A protein surface that mixes hydrophobic side chains with acidic ones poses a particular problem: a binder must cover the nonpolar groups without stripping the neighbouring carboxylates of water and leaving them unpaired. The site considered here, on an archaeal DUF424 domain-containing protein, is such a surface, built mostly from helices and loops.

The target sequence is: MYAKKHVKTIDDGSKRSVLALCDATVLGKVLEEGKVFLDLKTNAGFYNGTLVKPLQAQTMLEEALVDAHCSINAVGEKSVSCLAKALPSFKPEKTKSVQGVPHAHVYRV

The binder is a nanobody (VHH), and its starting sequence is: QLQLVESGGGLVQAGGSMRLSCAASRNILDYVMGWHRQAPGKQRELVAKIVNSYPVYADSVKGRFTISRDNTKNTVYLQMNSLKVEDTAVYYCAAEAILYPGTYWGQGTQVTVSS

Predicted starting complex, target first:
């Protein structure tokens, strides 16, 4: 899996972050089903961070979840499974899929 | 609604130890559980928070305090060791929802550290 953390300072001086987690096997693909697009080719730069093992990914997800200003974007079977381990109430079977590839977002609003 | 009830506060001598408990009215799996404190005349500050087994501590309590949770009892603990007079405060349990906006607070428990 690839993991990449993004940090942005917004207009009021506070920080917002996103942890992007993506299965290595789906990076660089454009997934489409009906009107739904998951463009991992044009947006590869959002996901193409550090290669991590499942336990490392789970720790990074837990760190992100403890931060109320850190959102999570996870794509792929392995990535979504790691999210479910870090957030036990999250059910992988309730995620949306595009061409059999699951994806999940945890928004911090 | 999620209700939080703190217990375990009281008077303790400096250098002593104390354990706070926070009982939740239902399971805590979807929450960042935490402890905050407010000393007289000061703003409420974060002490510790936890998701699963991943804790975060304020710098002032690192190495002295330990946050933990027991999901089977819907309870969060704060083990406070090597207590200092400056740890004197009302301690509040907090539950921050992960999937939706919202924070729930307990009524607080007084901790007084005497020299």
């Amino acid at each position: 899996m690839y993991a990449k953390k993004h940090v942005k300072t917004i207009d009021d001086g506070s920080k917002r972050s996103v942890l992007a987690l993506c299965d290595a096997t789906v990076l660089g693909k454009v997934l489409e089903e009906g009107k739904v697009f998951l463009d991992l080719k044009t947006n590869a730069g959002f996901y193409n961070g550090t290669l991590v093992k499942p336990l490392q990914a789970q720790t990074m997800l837990e760190e992100a979840l403890v931060d109320a200003h850190c959102s999570i974007n996870a794509v792929g079977e392995k990535s979504v499974s790691c999210l479910a381990k870090a957030l036990p109430s999250f059910k992988p079977e309730k995620t949306k899929s595009v061409q059999g590839v699951p994806h999940a977002h945890v928004y911090r609003v | 609604q999620l209700q939080l009830v703190e217990s375990g506060g009281g008077l303790v001598q400096a250098g002593g130890s104390m354990r706070l408990s926070c009982a939740a009215s239902r399971n805590i799996l979807d929450y960042v559980m935490g402890w905050h404190r407010q000393a007289p005349g000061k703003q409420r500050e974060l002490v510790a928070k936890i998701v699963n087994s991943y804790p975060v501590y304020a710098d002032s309590v690192k190495g002295r305090f330990t946050i933990s949770r027991d999901n089977t009892k819907n309870t969060v603990y704060l083990q406070m060791n090597s207590l200092k007079v400056e740890d004197t405060a009302v301690y509040y349990c907090a539950a921050e929802a992960i999937l939706y906006p919202g924070t729930y607070w307990g009524q607080g428990t007084q901790v007084t550290v005497s020299s």

Residues are numbered sequentially along each chain, not by an antibody scheme. All structures and outcomes below are computed predictions, untested by experiment. Each round is compared with the baseline, the best design up to that point. Initially this is the starting nanobody, which has no reliably predicted position on the target.

## Round 1: P101Y

The CDR3 mutation P101Y is predicted to be damaging. Tyrosine adds an aromatic ring and removes the backbone restraint of proline, but neither design docks convincingly, so contacts cannot explain the result. P101 stays.

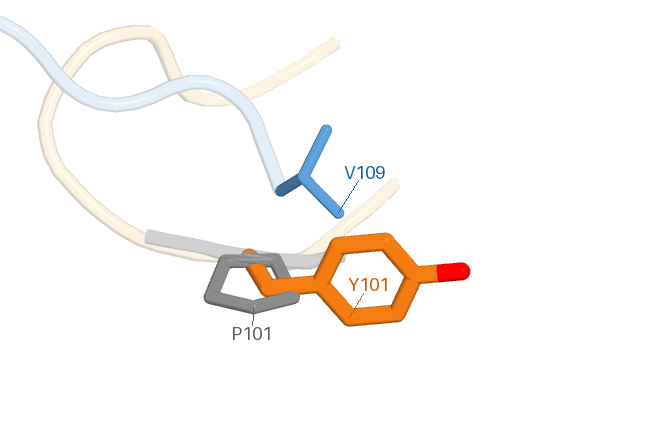
P101Y near target V109, with the old side chain in gray, the new one in orange and target residues in blue. Dashes in these pictures mark polar contacts in a single prediction; the discussion ignores those that don't recur across predictions.

## Round 2: D30N

With D30N in CDR1, the nanobody is predicted to bind worse. Asparagine keeps the shape of aspartate and drops its charge. The charge may therefore matter, although no partner can be identified while the placement is uncertain.

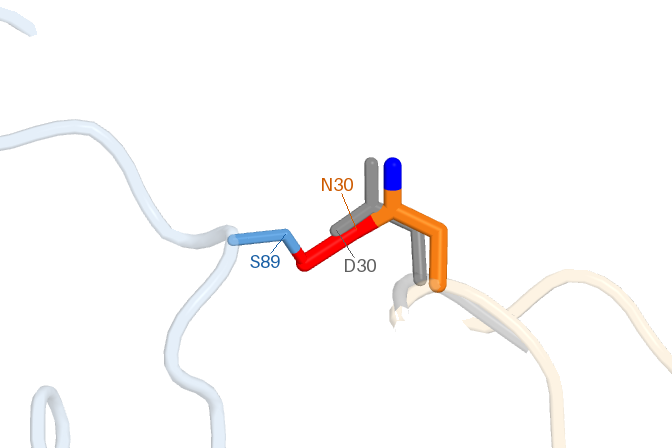
D30N, shown with target S89.

## Round 3: D30S

D30S also weakens the modelled interaction. Again there is no dependable complex to inspect, but a short hydroxyl side chain, like the amide, appears unable to stand in for the carboxylate. D30 is retained.

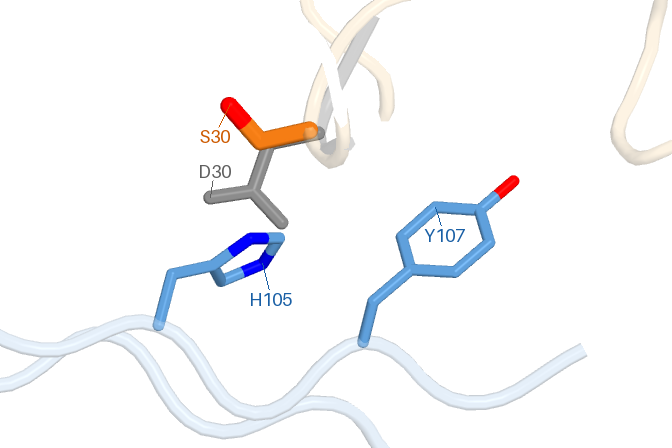
D30S with target H105 and Y107, the old binder superimposed on the new pose.

## Round 4: L29D+N52S+Y100T

The combination L29D+N52S+Y100T is predicted to bind worse. It adds a charge to CDR1, shortens a polar side chain in CDR2 and removes a ring from CDR3. The binding mode remains unresolved and the effects cannot be separated, so the set is dropped without a clear cause.

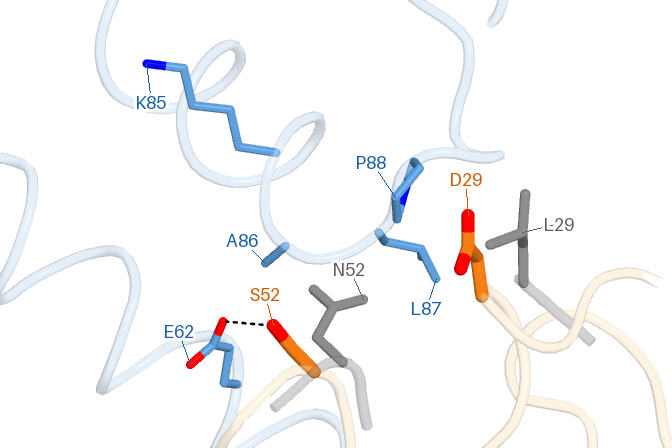
N52S and L29D, with target E62, K85, A86, L87 and P88.

## Round 5: N52L

Under N52L, the modelled interaction gets weaker. Leucine is close to asparagine in size but cannot hydrogen-bond through its side chain. This hints that polarity is useful here, though no trustworthy structure supports the idea. N52 remains.

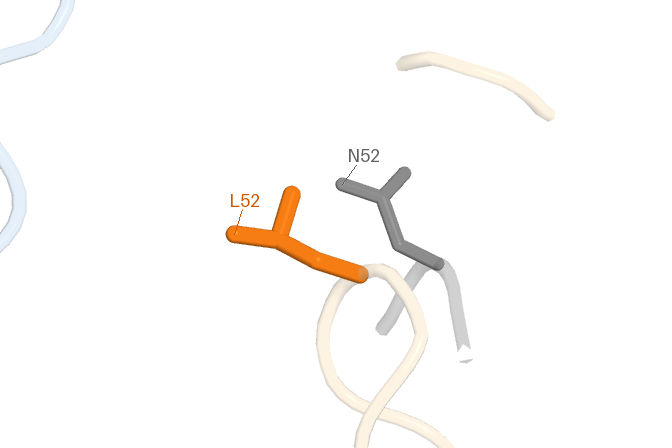
N52L, with the old binder superimposed on the new pose and no target residue close enough to draw.

## Round 6: Y54N

Y54N in CDR2 is predicted to be damaging. A broad aromatic side chain gives way to a small amide, with effects that cannot be traced while docking is unsettled. The starting sequence is still the baseline.

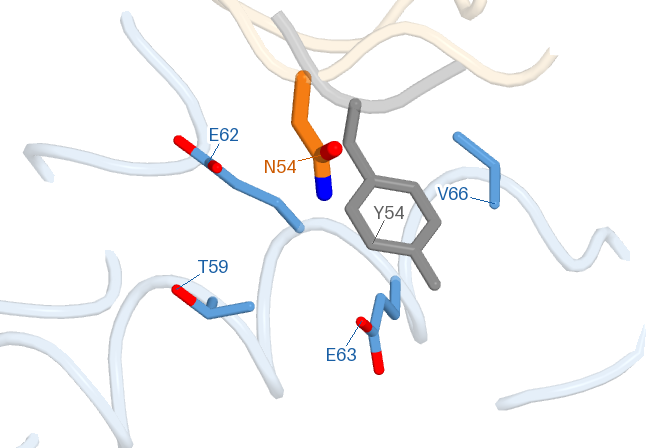
Y54N, with target T59, E62, E63 and V66.

## Round 7: V51Y

With V51Y in CDR2, the nanobody is predicted to bind better, and it now takes up a credible position on the target. Y51 lies against target E62, L65 and V66 and hydrogen-bonds to the backbone of target A86.

Tyrosine plausibly suits this spot because its ring covers nonpolar helix surface while its hydroxyl can reach a polar main-chain group. Valine has neither the length nor the hydroxyl. V51Y enters the baseline.

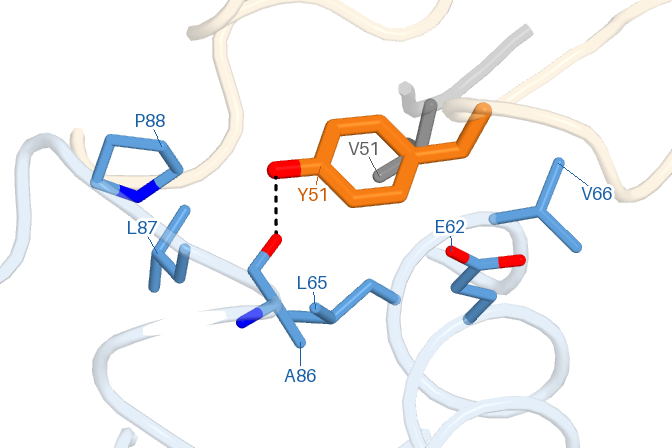
V51Y, with target E62, L65, V66, A86, L87 and P88.

## Round 8: Y54N

Repeated on the new baseline, Y54N is predicted to bind far worse. Y54 rests on target T59, E62, E63 and V66 and forms a hydrogen bond to E63, whereas the asparagine variant cannot be placed reliably. The amide is probably too short to span these helical turns and also pair with the glutamate. Y54 is kept.

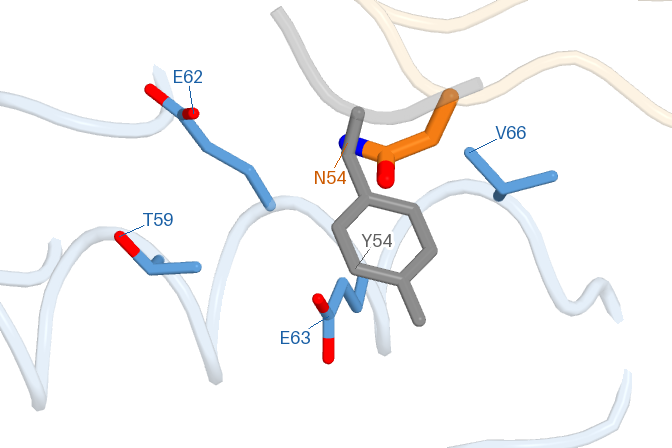
Y54N beside target T59, E62, E63 and V66.

## Round 9: Y54H

Y54H makes the modelled interaction weaker. Histidine still touches target E63 but loses the hydrogen bond, along with the contacts to T59, E62 and V66. The order tyrosine, histidine, asparagine suggests that a smaller ring does part of the job, while the full interaction needs the reach of the phenol. The baseline is unchanged.

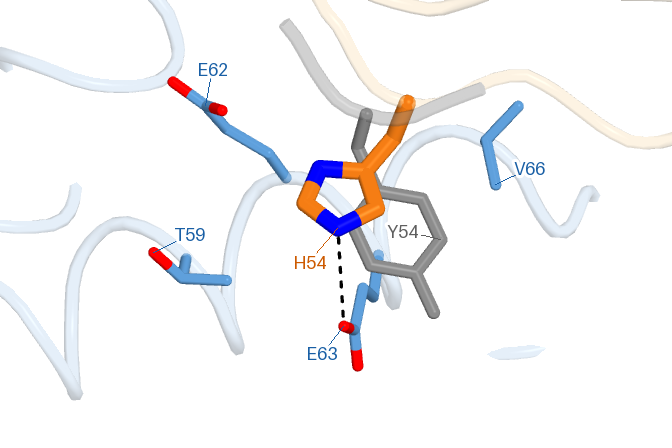
Y54H, with target T59, E62, E63 and V66.

## Round 10: Y51V+N52R+V56A

Together, Y51V+N52R+V56A are predicted to be severely damaging. All three alter CDR2 residues at the interface: Y51 bridges the target's E62 to V66 segment and A86, N52 hydrogen-bonds to target E62, and V56 touches target V66. The variant loses its defined binding mode and is discarded. Reversal of round 7 is a likely cause, but this combination cannot reveal what each mutation does alone.

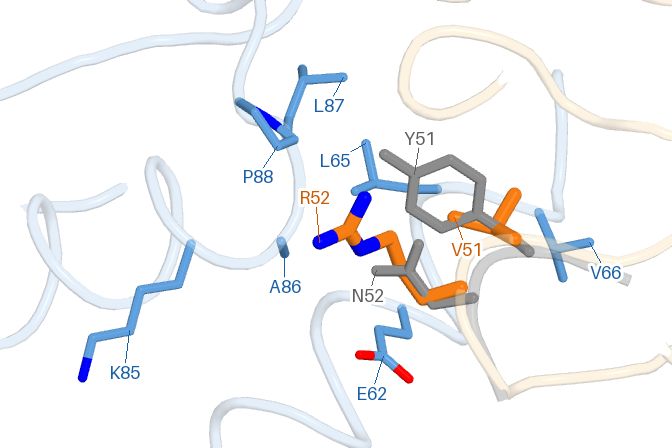
Y51V and N52R, with target E62, L65, V66, K85, A86, L87 and P88.

## Round 11: D30F

The modelled interaction gets much weaker with D30F. In the baseline, D30 sits against target S89 and hydrogen-bonds to it. Phenylalanine cannot replace that bond, and the nanobody's position becomes uncertain. This target loop seems to prefer a compact polar partner, so D30 stays.

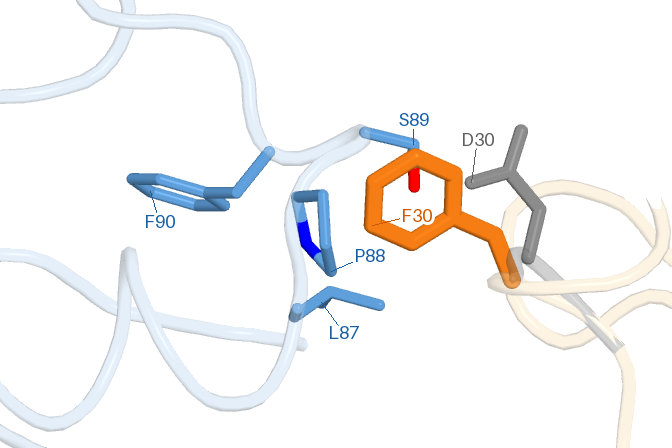
D30F with target L87, P88, S89 and F90, the variant superimposed on the earlier design's pose.

## Round 12: I98M

I98M in CDR3 is predicted to bind far worse. I98 nestles against target L65 and L87, and no convincing complex emerges with methionine. Both side chains are hydrophobic, so shape is the likely difference: branched isoleucine presents a compact surface, while methionine is longer and more flexible. I98 is retained.

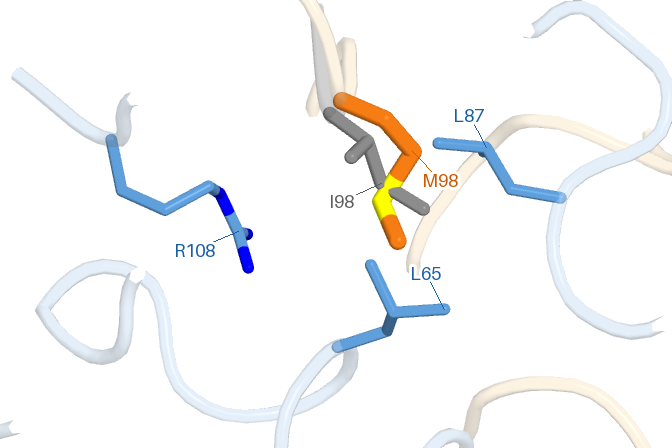
I98M, with target L65, L87 and R108.

## Round 13: S53Y

S53Y in CDR2 is predicted to be tolerated, with binding about the same. Serine and tyrosine alike only graze target E62, which suggests that the ring finds room but little to cover. Elsewhere, binder D30 gains a hydrogen bond to the backbone of target S89, without evident net benefit. The mutation is not carried forward.

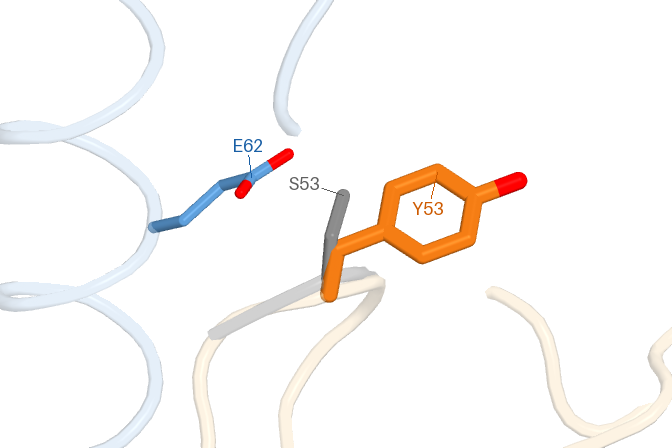
S53Y, shown with target E62.

## Round 14: Y31F+E96V+Y100E

The set Y31F+E96V+Y100E is predicted to be advantageous. It removes a hydroxyl in CDR1 and, in CDR3, replaces an acid with valine and a ring with an acid. None of these positions touches the target consistently, before or after, so direct contacts do not explain the gain. An effect on loop conformation is possible, but no single mutation can be credited. All three join the baseline.

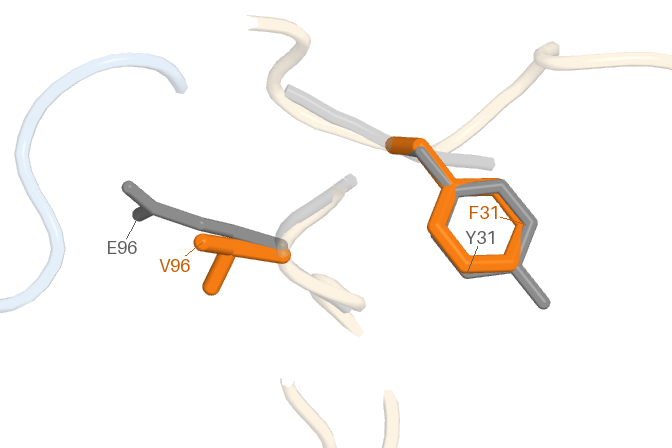
E96V and Y31F, with no target residue close enough to draw.

## Round 15: N52R

With N52R alone, the modelled interaction gets stronger. Asparagine touches and hydrogen-bonds to target E62. Arginine gives up that bond but stays against E62, extends to target P88 and hydrogen-bonds to the backbone of A86. Meanwhile, E62 finds a new partner in the backbone of binder S53.

No salt bridge appears, so the benefit probably comes from length and a hydrogen-bond-donating tip more than from charge pairing. N52R joins the baseline. Its presence in round 10 shows why a damaging combination does not rule out its members.

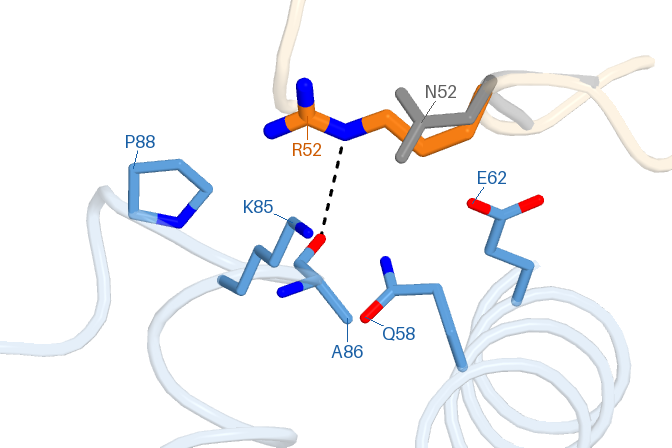
N52R, with target Q58, E62, K85, A86 and P88.

## Round 16: L29D+Y51V+R52S

A nanobody carrying L29D+Y51V+R52S is predicted to bind far worse. L29 has no persistent contact with the target, but Y51 and R52 both link target E62 to the backbone of A86. Shortening them plausibly explains why the variant no longer docks in a defined way, although the new charge at position 29 may contribute. None of these mutations is kept.

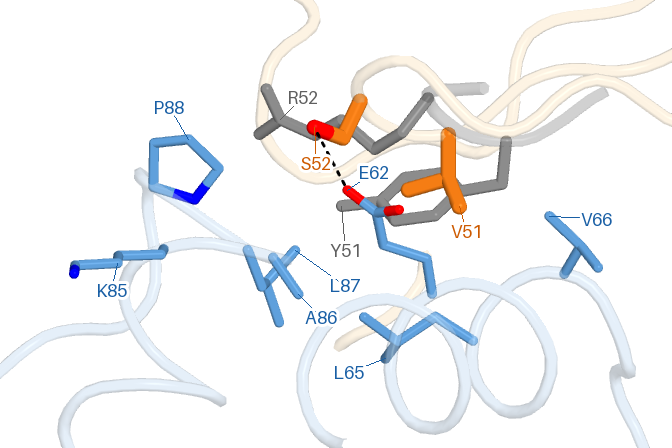
Y51V and R52S, with target E62, L65, V66, K85, A86, L87 and P88.

## Round 17: D30Y

D30Y is predicted to be strongly damaging. In this baseline, D30 contacts target L87 and S89 and hydrogen-bonds to the serine's side chain and backbone. Tyrosine exchanges all of this for contact with target P88. Binder R52 also loses its hold on P88 and the A86 backbone, forming a salt bridge with target E62 that apparently does not compensate.

Asparagine, serine, phenylalanine and tyrosine all fall short at position 30, suggesting that a small, charged hydrogen-bond acceptor fits best. D30 stays.

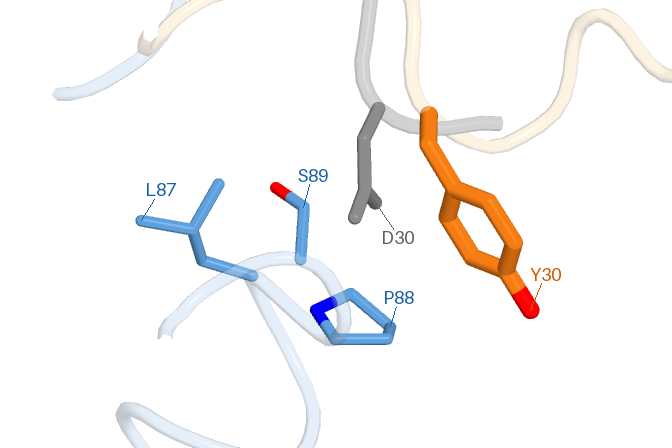
D30Y, with target L87, P88 and S89.

## Round 18: S53A

S53A weakens the modelled interaction. The backbone hydrogen bond from position 53 to target E62 survives, but neighbouring R52 loses its bond to the backbone of target A86. The effect seems indirect, perhaps a shift in CDR2 geometry. Since tyrosine is tolerated on an earlier baseline, serine need not be the only workable residue. The mutation is dropped.

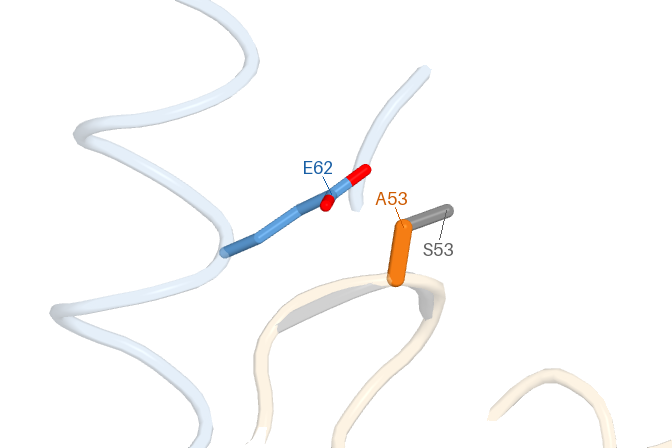
S53A, shown with target E62.

## The resulting design

The best design is the baseline established in round 15, carrying Y31F+V51Y+N52R+E96V+Y100E. It is predicted to bind far better than the starting nanobody, and its interface is modelled with moderate confidence.

Its sequence is: QLQLVESGGGLVQAGGSMRLSCAASRNILDFVMGWHRQAPGKQRELVAKIYRSYPVYADSVKGRFTISRDNTKNTVYLQMNSLKVEDTAVYYCAAVAILEPGTYWGQGTQVTVSS

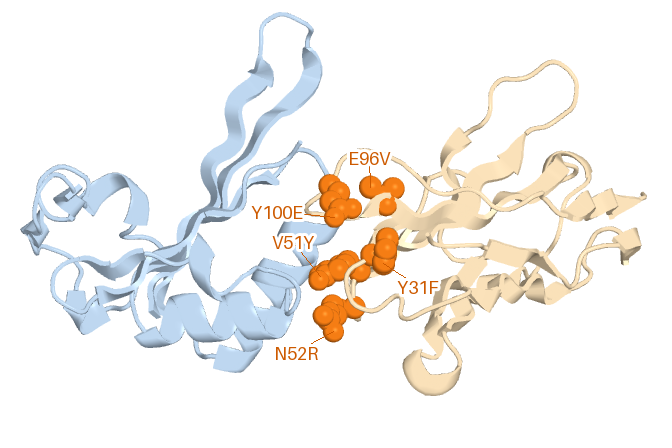
The whole final complex, with the target in pale blue, the binder in pale orange and side chains that differ from the start as orange spheres.

The predictions favor a CDR2 that covers the target helix while supplying hydrogen bonds. Tyrosine at binder position 51 covers target L65 and V66 and reaches the A86 backbone, while tyrosine at 54 lies along the helix and pairs with E63. A long donor, arginine, is preferred at 52, and serine is preferred to alanine at 53. Binder V32, K49 and V56 gather around target V66, with K49 bonding to its backbone, although none is tested alone.

Around target L87 to F90, the favored partners are a compact carboxylate at binder position 30 for S89 and a branched hydrophobe at 98 for L87 and nearby L65. Binder L99 adds contact with target L87, S89 and F90, and binder P101 meets target V109. The binder's F31, V96 and E100 are favored as a group, for reasons the contacts leave open.

The predictions argue against shrinking either interface tyrosine, making position 30 neutral or aromatic, placing leucine at 52 or tyrosine at 101, and treating methionine as equivalent to isoleucine at 98. Overall, they favor side chains that fit closely over the nonpolar patch and reach the polar groups at its rim, including those of the target's backbone.